# Reading a minibinder interface on a PadR domain

The target is the bacterial transcription regulator PadR N-terminal domain-containing protein: MIKQNKNNIQHKCKNTDGVKCPAKSELVNKKFGYPERGWIQLLILKNIYDAPLYGYDLMKNLKTASTRTSKIKSGSMYTTLRRMEEQGLLKSKWDESDIGPARRTYFPTRKGKDYLKNWLRIINDRIGIVNDLIKFYKDSFHE

The starting design is a 66-residue minibinder: STREGLISILKVMNTPSAREVVRAAENGDLEELQRLLARVEADEDMDGMEKMALLQLAEDWIKALQ

Backbone model:
């Protein structure tokens, strides 16, 4: 979750004729963008749902999933993984290999699998408007 | 149950609004839950995923009571 609270010392902007408060372009971008951390958590759980993954393989999968996720920095992903472990959604194990470098493997917990399932249920129940709009897009524009 | 799943999501999120809604739901306080959800609906700055989960719980609660 991106922390959006700042000290509320900003001046109250009065709406006067023809003069608008300066738009907070950062807030507008957040309003139309997906919450990166929350969606990344679900993508992580999806990727390890059936089998655990090394952190490198998980990062590779996330970066190739879409243009938006291709910009994920490794530090941000590993911070997210650490927090998910603290929340009990996954666990990790240091795995030492005789052939290659030691790697950390990420396993879903029962709580993590349920968390993913419950979120997917919410998304499924509420995506109808989005599905309708995407169908219109695909039918109307050939991209 | 579906409500238990939604409550567990909100407990993982552990935001101030999530804690209030979970408490109201667990206490069966429908009036407080409705008040909290009206506040959530009006909050234009709330994280979209958080808002989605809070609204879904209210809809499921209302459906279960009808």
């Amino acid at each position: 979750m991106i922390k959006q609270n700042k000290n509320n010392i900003q001046h109250k902007c009065k709406n006067t004729d023809g003069v608008k408060c300066p738009a907070k372009s950062e807030l507008v971008n957040k309003k139309f963008g997906y919450p990166e951390r929350g969606w990344i958590q679900l993508l992580i759980l999806k990727n390890i749902y059936d089998a655990p993954l090394y952190g490198y393989d998980l990062m590779k999968n996330l970066k190739t999933a879409s243009t938006r996720t291709s910009k994920i920095k490794s530090g941000s992903m590993y911070t997210t993984l650490r927090r998910m472990e603290e929340q009990g959604l996954l666990k990790s194990k240091w795995d030492e290999s005789d052939i290659g470098p030691a790697r950390r493997t990420y396993f879903p917990t029962r709580k993590g699998k349920d968390y993913l399932k419950n979120w997917l249920r919410i998304i499924n129940d509420r995506i109808g408007i989005v599905n309708d709009l995407i169908k219109f897009y695909k039918d109307s524009f050939h991209e | 149950s579906t409500r238990e799943g939604l409550i567990s999501i909100l407990k993982v999120m552990n935001t101030p609004s999530a804690r209030e809604v979970v408490r109201a739901a667990e206490n069966g306080d429908l009036e407080e839950l409705q008040r909290l959800l009206a506040r959530v609906e009006a909050d234009e700055d709330m994280d979209g995923m958080e808002k989605m989960a809070l609204l879904q719980l209210a809809e499921d609660w209302i459906k279960a009571l009808q």

The site is mostly helical. The target's Trp39, Leu42, Tyr115, Trp119 and Ile122 form a hydrophobic surface, accompanied by polar Glu36, Asn118, Arg121, Asp125 and Arg126. The binder meets it with helices 1 and 4.

All structures and binding effects here are computed, and none is measured. Each step makes one or more replacements in the baseline, the best binder so far.

## Ile9Gln

Would swapping the baseline for Ile9Gln improve our binder? No, the prediction is a large setback. In helix 1, Ile9 rests against the target's Tyr115, Asn118 and Trp119. The variant cannot be placed reliably, but a polar amide probably suits these aromatic neighbours poorly.

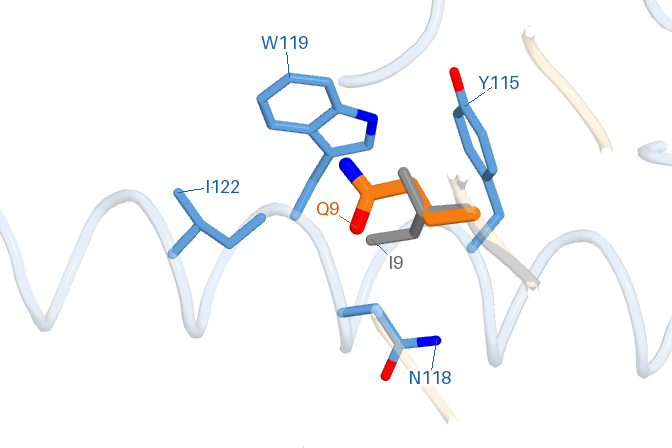
Ile9Gln, with the old side chain in gray, the new in orange, and target Tyr115, Asn118, Trp119 and Ile122 in blue. These views use one predicted model apiece and draw its polar contacts as dashes; a bond that most other predictions lack is treated as absent in the text.

## Gly5His

We need a binder at least as good as the baseline: does Gly5His clear that bar? No, it is predicted to fall short. Gly5, in helix 1, only grazes the target's Asn118. A ring may crowd this spot, though the variant yields no trustworthy pose to show it.

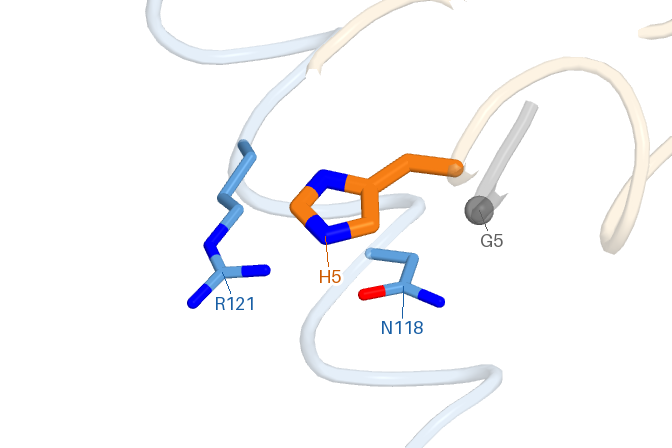
Gly5His beside target Asn118 and Arg121.

## Met49Thr

Would you expect Met49Thr to loosen the binder's hold? Yes, the modelled hold loosens. From helix 4, Met49 nestles among the target's Gly38, Trp39, Leu42 and Trp119. The variant's placement is uncertain, but threonine is probably too short and polar to fill that space.

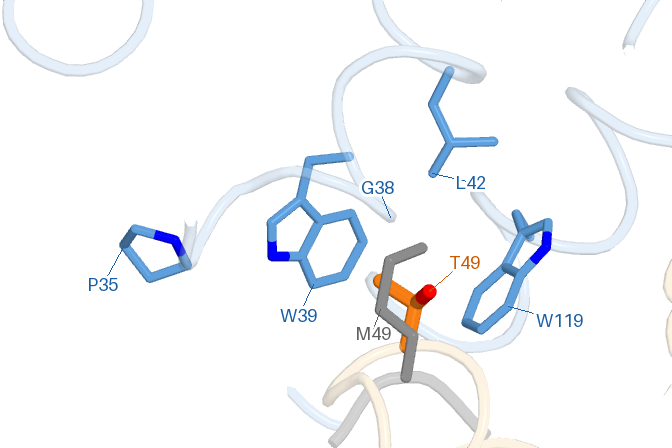
Met49Thr with target Pro35, Gly38, Trp39, Leu42 and Trp119.

## Ile9Val

Where does Ile9Val land relative to the baseline? Above it in the predictions, so it becomes the baseline. Valine keeps isoleucine's contacts with target Tyr115, Asn118 and Trp119 and adds Ile122. Binder Ser8 gains a hydrogen bond to target Asn118, while binder Val12 loses touch with target Gln87. Unlike glutamine, valine stays hydrophobic, and its smaller size may let the helix settle better.

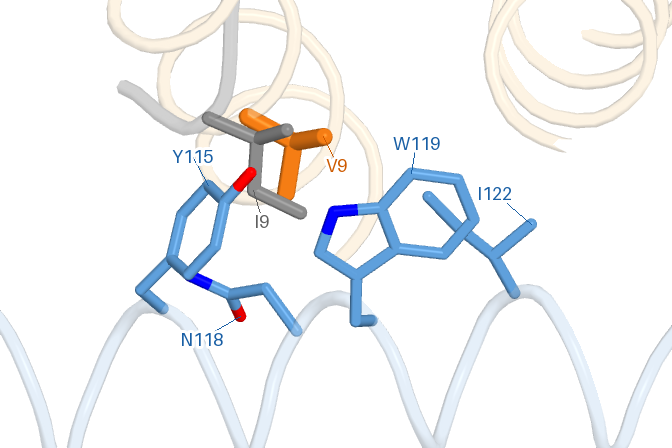
Ile9Val among target Tyr115, Asn118, Trp119 and Ile122.

## Asp47Arg/Leu57Val

Would adopting Asp47Arg/Leu57Val improve our binder? Yes, it is a predicted improvement, and both replacements carry forward. The binder's loop residue Asp47 sits near target Glu36, another negative charge, whereas Arg47 makes no lasting contact. Position 57, in helix 4, makes none before or after.

Binder Gly5 gains a backbone hydrogen bond to target Asn118, which also picks up packing from binder Leu6 but loses its bond to Ser8. Binder Leu55 now meets target Arg126. Relief of repulsion is a plausible cause, but neither replacement is tested alone.

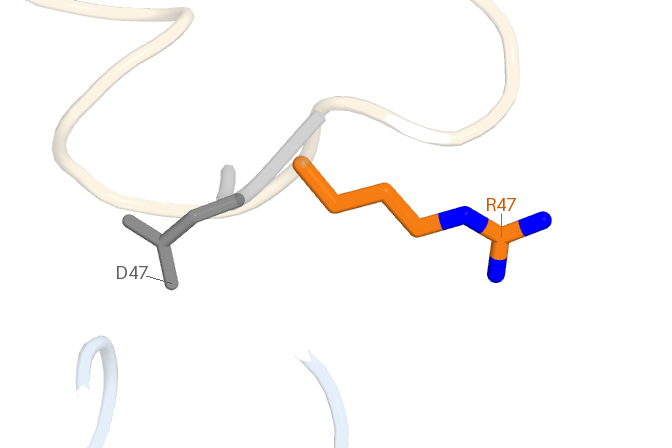
Asp47Arg, with the old binder laid onto the new pose and no target residue near enough to draw.

## Gly5Tyr/Met46Asn

Is Gly5Tyr/Met46Asn at least as good as the baseline? No, it is predicted to fall far short. Tyr5 keeps the backbone hydrogen bond to target Asn118 and leans against that residue, but the pose shifts and binder Leu6 loses its contact there. Loop position 46 has no steady partner either way. As with histidine, bulk at position 5 may be the trouble, although Met46Asn could contribute.

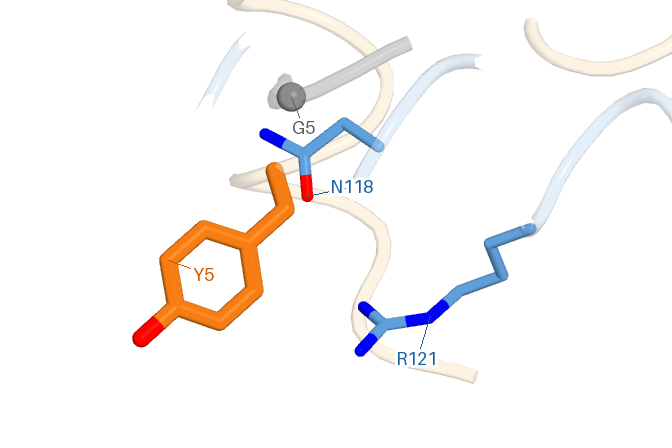
Gly5Tyr beside target Asn118 and Arg121.

## Arg35Thr/Met52Glu

Would you expect Arg35Thr/Met52Glu to loosen the hold? Yes, the predicted hold is much weaker. In helix 4, Met52 lies against target Ile122, Ile123 and Arg126. Glutamate forms a salt bridge with that arginine but gives up both isoleucines. Binder position 35, in helix 3, engages the target in neither version. Lost hydrophobic packing is a likely cost, though this step cannot separate the replacements.

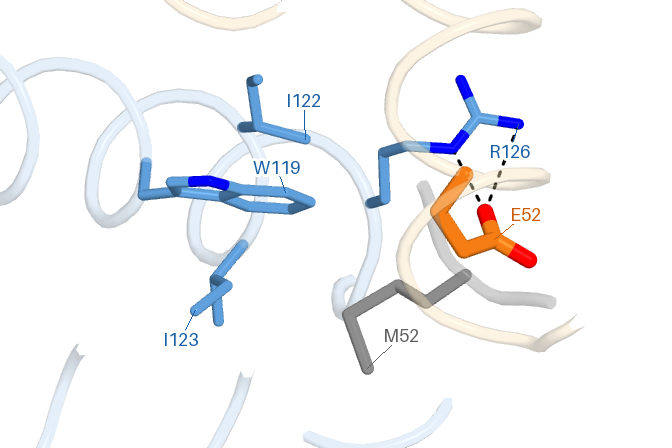
Met52Glu with target Trp119, Ile122, Ile123 and Arg126.

## Leu6Lys

How does Leu6Lys rank against the baseline? Above it in predicted binding, and Lys6 joins the baseline. This helix 1 position stops touching target Asn118, keeps Arg121 and Ile122, and gains a salt bridge with Asp125. Lysine seems to do two jobs, packing with its carbon chain and pairing with its charged tip. Binder Ser8 also regains its bond to target Asn118, while binder Met49 and Gln56 reach target Glu36 and Asp125, respectively.

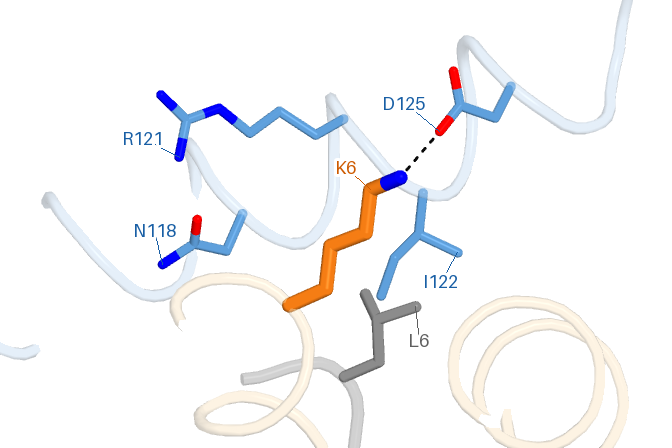
Leu6Lys with target Asn118, Arg121, Ile122 and Asp125.

## Lys6Tyr

Would switching to Lys6Tyr improve our binder? No, it is a computed setback. Tyrosine still touches target Arg121 and Ile122, but offers Asp125 a hydrogen bond in place of the salt bridge. Binder Thr2 gains a contact with target Arg121, while binder Ser8 and Gln56 lose their links to target Asn118 and Asp125. Lysine outranking both leucine and tyrosine suggests that its charge matters.

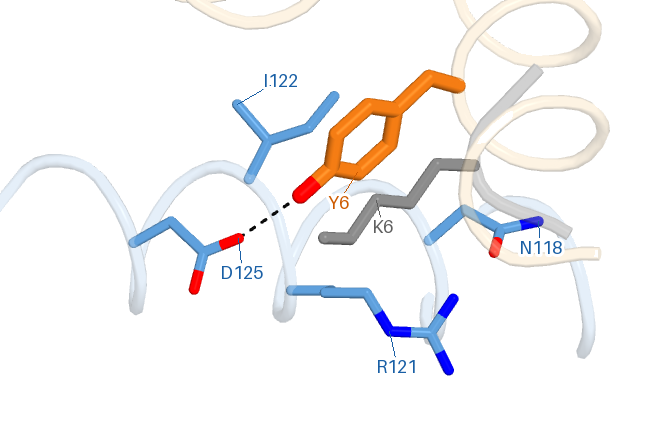
Lys6Tyr with target Asn118, Arg121, Ile122 and Asp125.

## Glu50Arg/Gln56His

Does Glu50Arg/Gln56His clear the bar set by the baseline? No, the prediction falls short. Both positions are in helix 4. Glu50 brushes target Glu36, while Arg50 has no steady partner. His56 preserves glutamine's packing against target Ile122, Asp125 and Arg126 but drops the hydrogen bond to Arg126. These contacts do not establish which replacement is responsible.

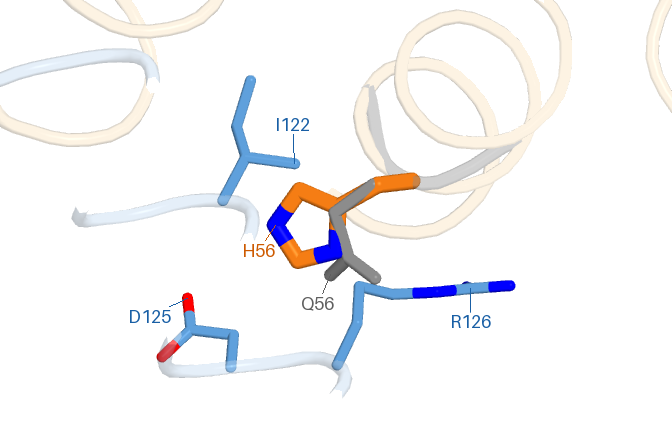
Gln56His near target Ile122, Asp125 and Arg126, with the old binder laid onto the new pose.

## Met52Glu

Would Met52Glu alone loosen the hold? Yes, it is predicted to. Position 52 again trades target Ile122 and Ile123 for a salt bridge with Arg126. Binder Gln56 also lets go of that arginine, bonding instead to the backbone of target Ile122. Here a charge pair apparently cannot repay the lost packing.

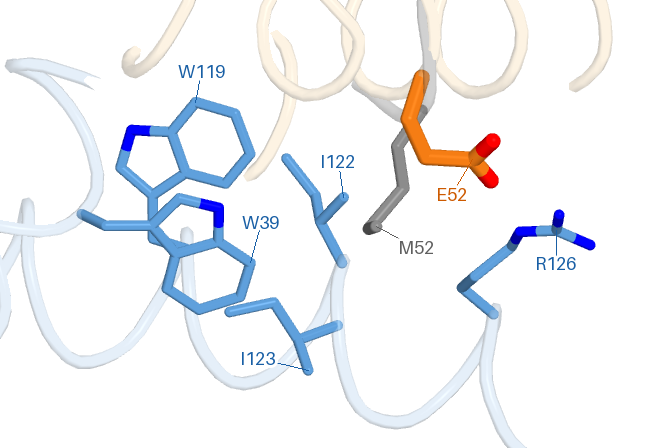
Met52Glu with target Trp39, Trp119, Ile122, Ile123 and Arg126.

## Gly48Glu

Where does Gly48Glu land relative to the baseline? About on par in the predictions, so glycine stays. Loop residue Gly48 scarcely meets target Glu36. Glutamate gains a backbone hydrogen bond to it but brings a like charge close, and the effects may cancel.

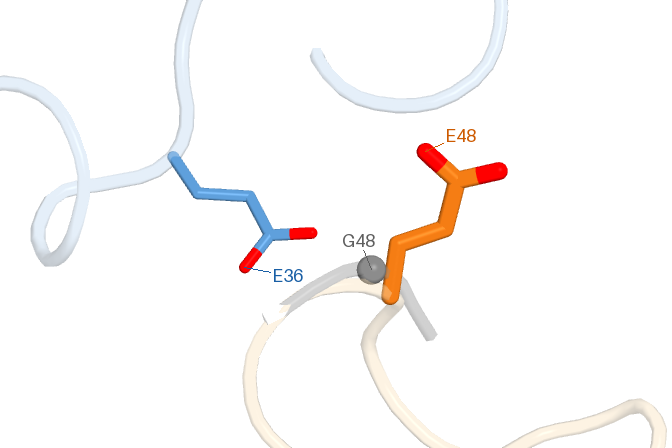
Gly48Glu beside target Glu36.

## Asp45Glu

Would taking Asp45Glu improve our binder? No, it is predicted to be a lateral change and is not kept. Neither acid holds a target contact from this loop. Binder Met52 newly touches target Trp39, without evident benefit.

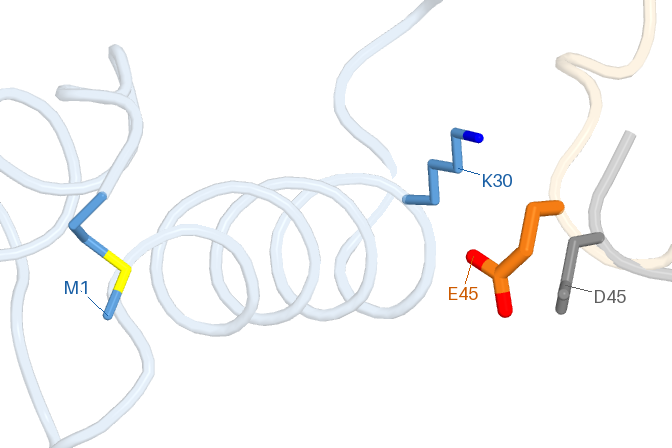
Asp45Glu with target Met1 and Lys30.

## Asp45Phe

Does Asp45Phe at least equal the baseline? Yes, it is a predicted match, and the baseline stands. Phenylalanine finds no lasting target partner either, which probably explains why such different chemistry matters so little.

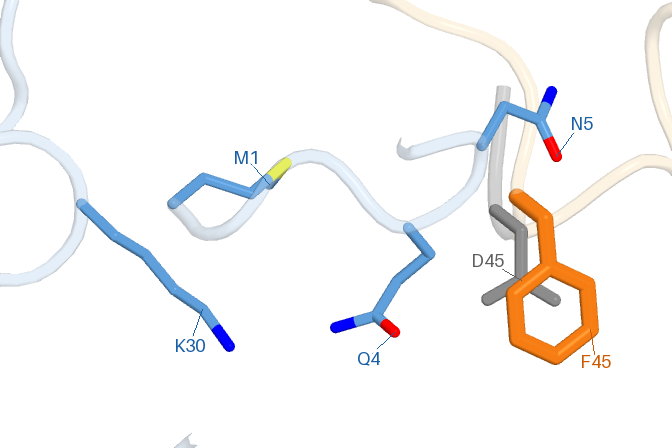
Asp45Phe with target Met1, Gln4, Asn5 and Lys30.

## Asp45Phe/Gln56Val

Would you expect Asp45Phe/Gln56Val to loosen the hold? No, the modelled hold is about unchanged, and neither replacement is kept. Position 45 stays disengaged, while Val56 retains the packing against target Ile122, Asp125 and Arg126 without glutamine's hydrogen bond. Since Asp45Phe alone is neutral, that bond looks dispensable, and its loss is unlikely to explain Glu50Arg/Gln56His by itself.

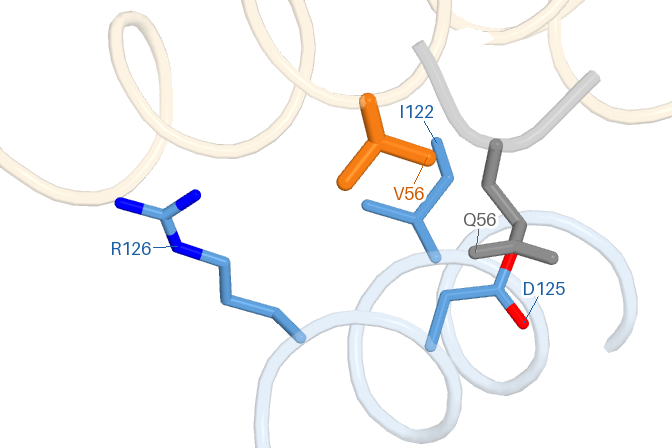
Gln56Val with target Ile122, Asp125 and Arg126.

## Gly48Arg/Gln56Lys

Where does Gly48Arg/Gln56Lys stand against the baseline? Far below it in predicted binding. Gly48 lies at the fringe near target Glu36, and Gln56 touches target Ile122, Asp125 and Arg126. Lysine might repel that arginine, or Arg48 might strain a loop suited to glycine. Without a reliable pose, the cause remains open.

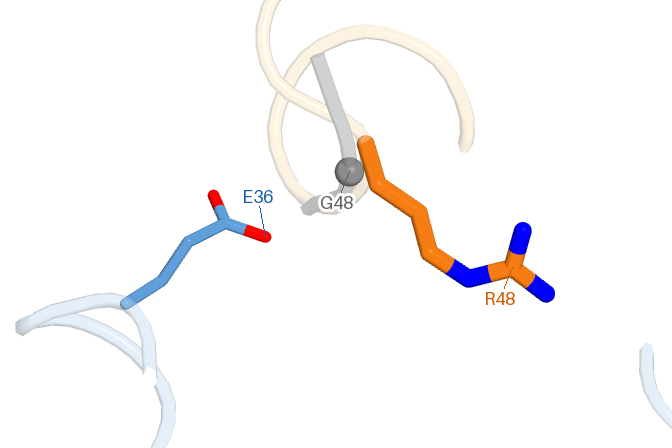
Gly48Arg near target Glu36, with the variant laid onto the earlier design's pose.

## Leu55His

Would swapping in Leu55His improve our binder? No, the computed change is lateral, so leucine stays. Both side chains rest against target Arg126 from helix 4, and histidine adds a hydrogen bond to it. That bond may merely replace bonds to water.

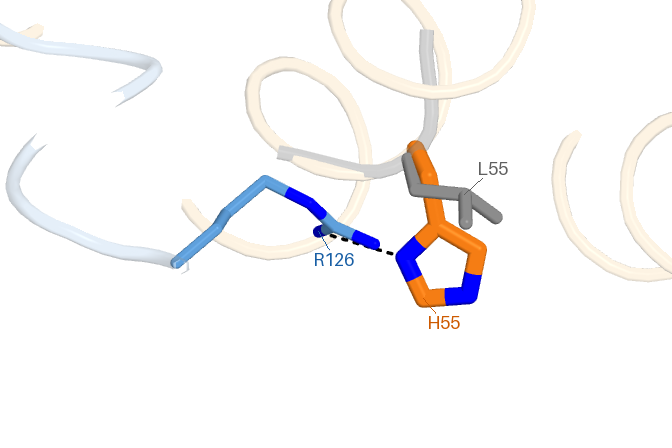
Leu55His beside target Arg126.

## Ile9Val/Asp47Arg/Leu57Val/Leu6Lys

The best design carries these replacements, has a confidently modelled interface and ranks far above the start in the predictions: STREGKISVLKVMNTPSAREVVRAAENGDLEELQRLLARVEADEDMRGMEKMALLQVAEDWIKALQ

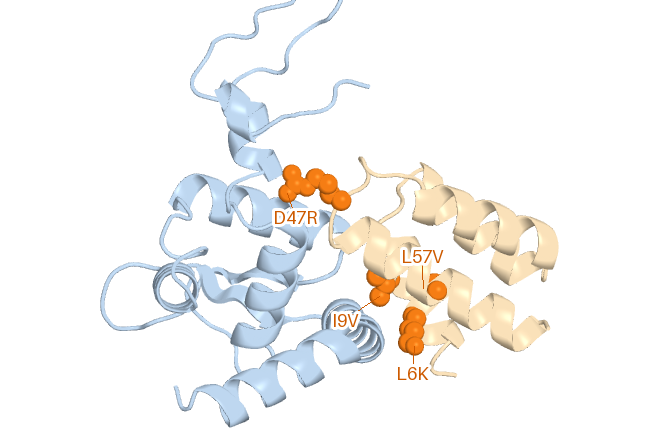
The whole final complex, with the target pale blue, the binder pale orange and side chains that differ from the start as orange spheres.

## What this target wants

On binder helix 1, the predictions favor a compact hydrophobic residue at position 9, against target Tyr115, Trp119 and Ile122, and lysine at 6, paired with target Asp125. They favor keeping glycine at 5.

On helix 4, they favor long hydrophobic side chains: Met49 against target Trp39, Leu42 and Trp119, and Met52 against target Ile122 and Ile123. Binder positions 55, 56 and 59 surround target Arg126, with leucine or histidine accepted at 55, glutamine or valine at 56, and a salt bridge from Glu59 that no step tests. Binder position 45 is tolerant, and removing the acid at 47 may help.

The predictions argue against polar replacements at 9 and 49, rings at 5, and trading hydrophobic packing at 52 for a salt bridge. Histidine and lysine at 56 are suspect, though each appears only alongside another replacement.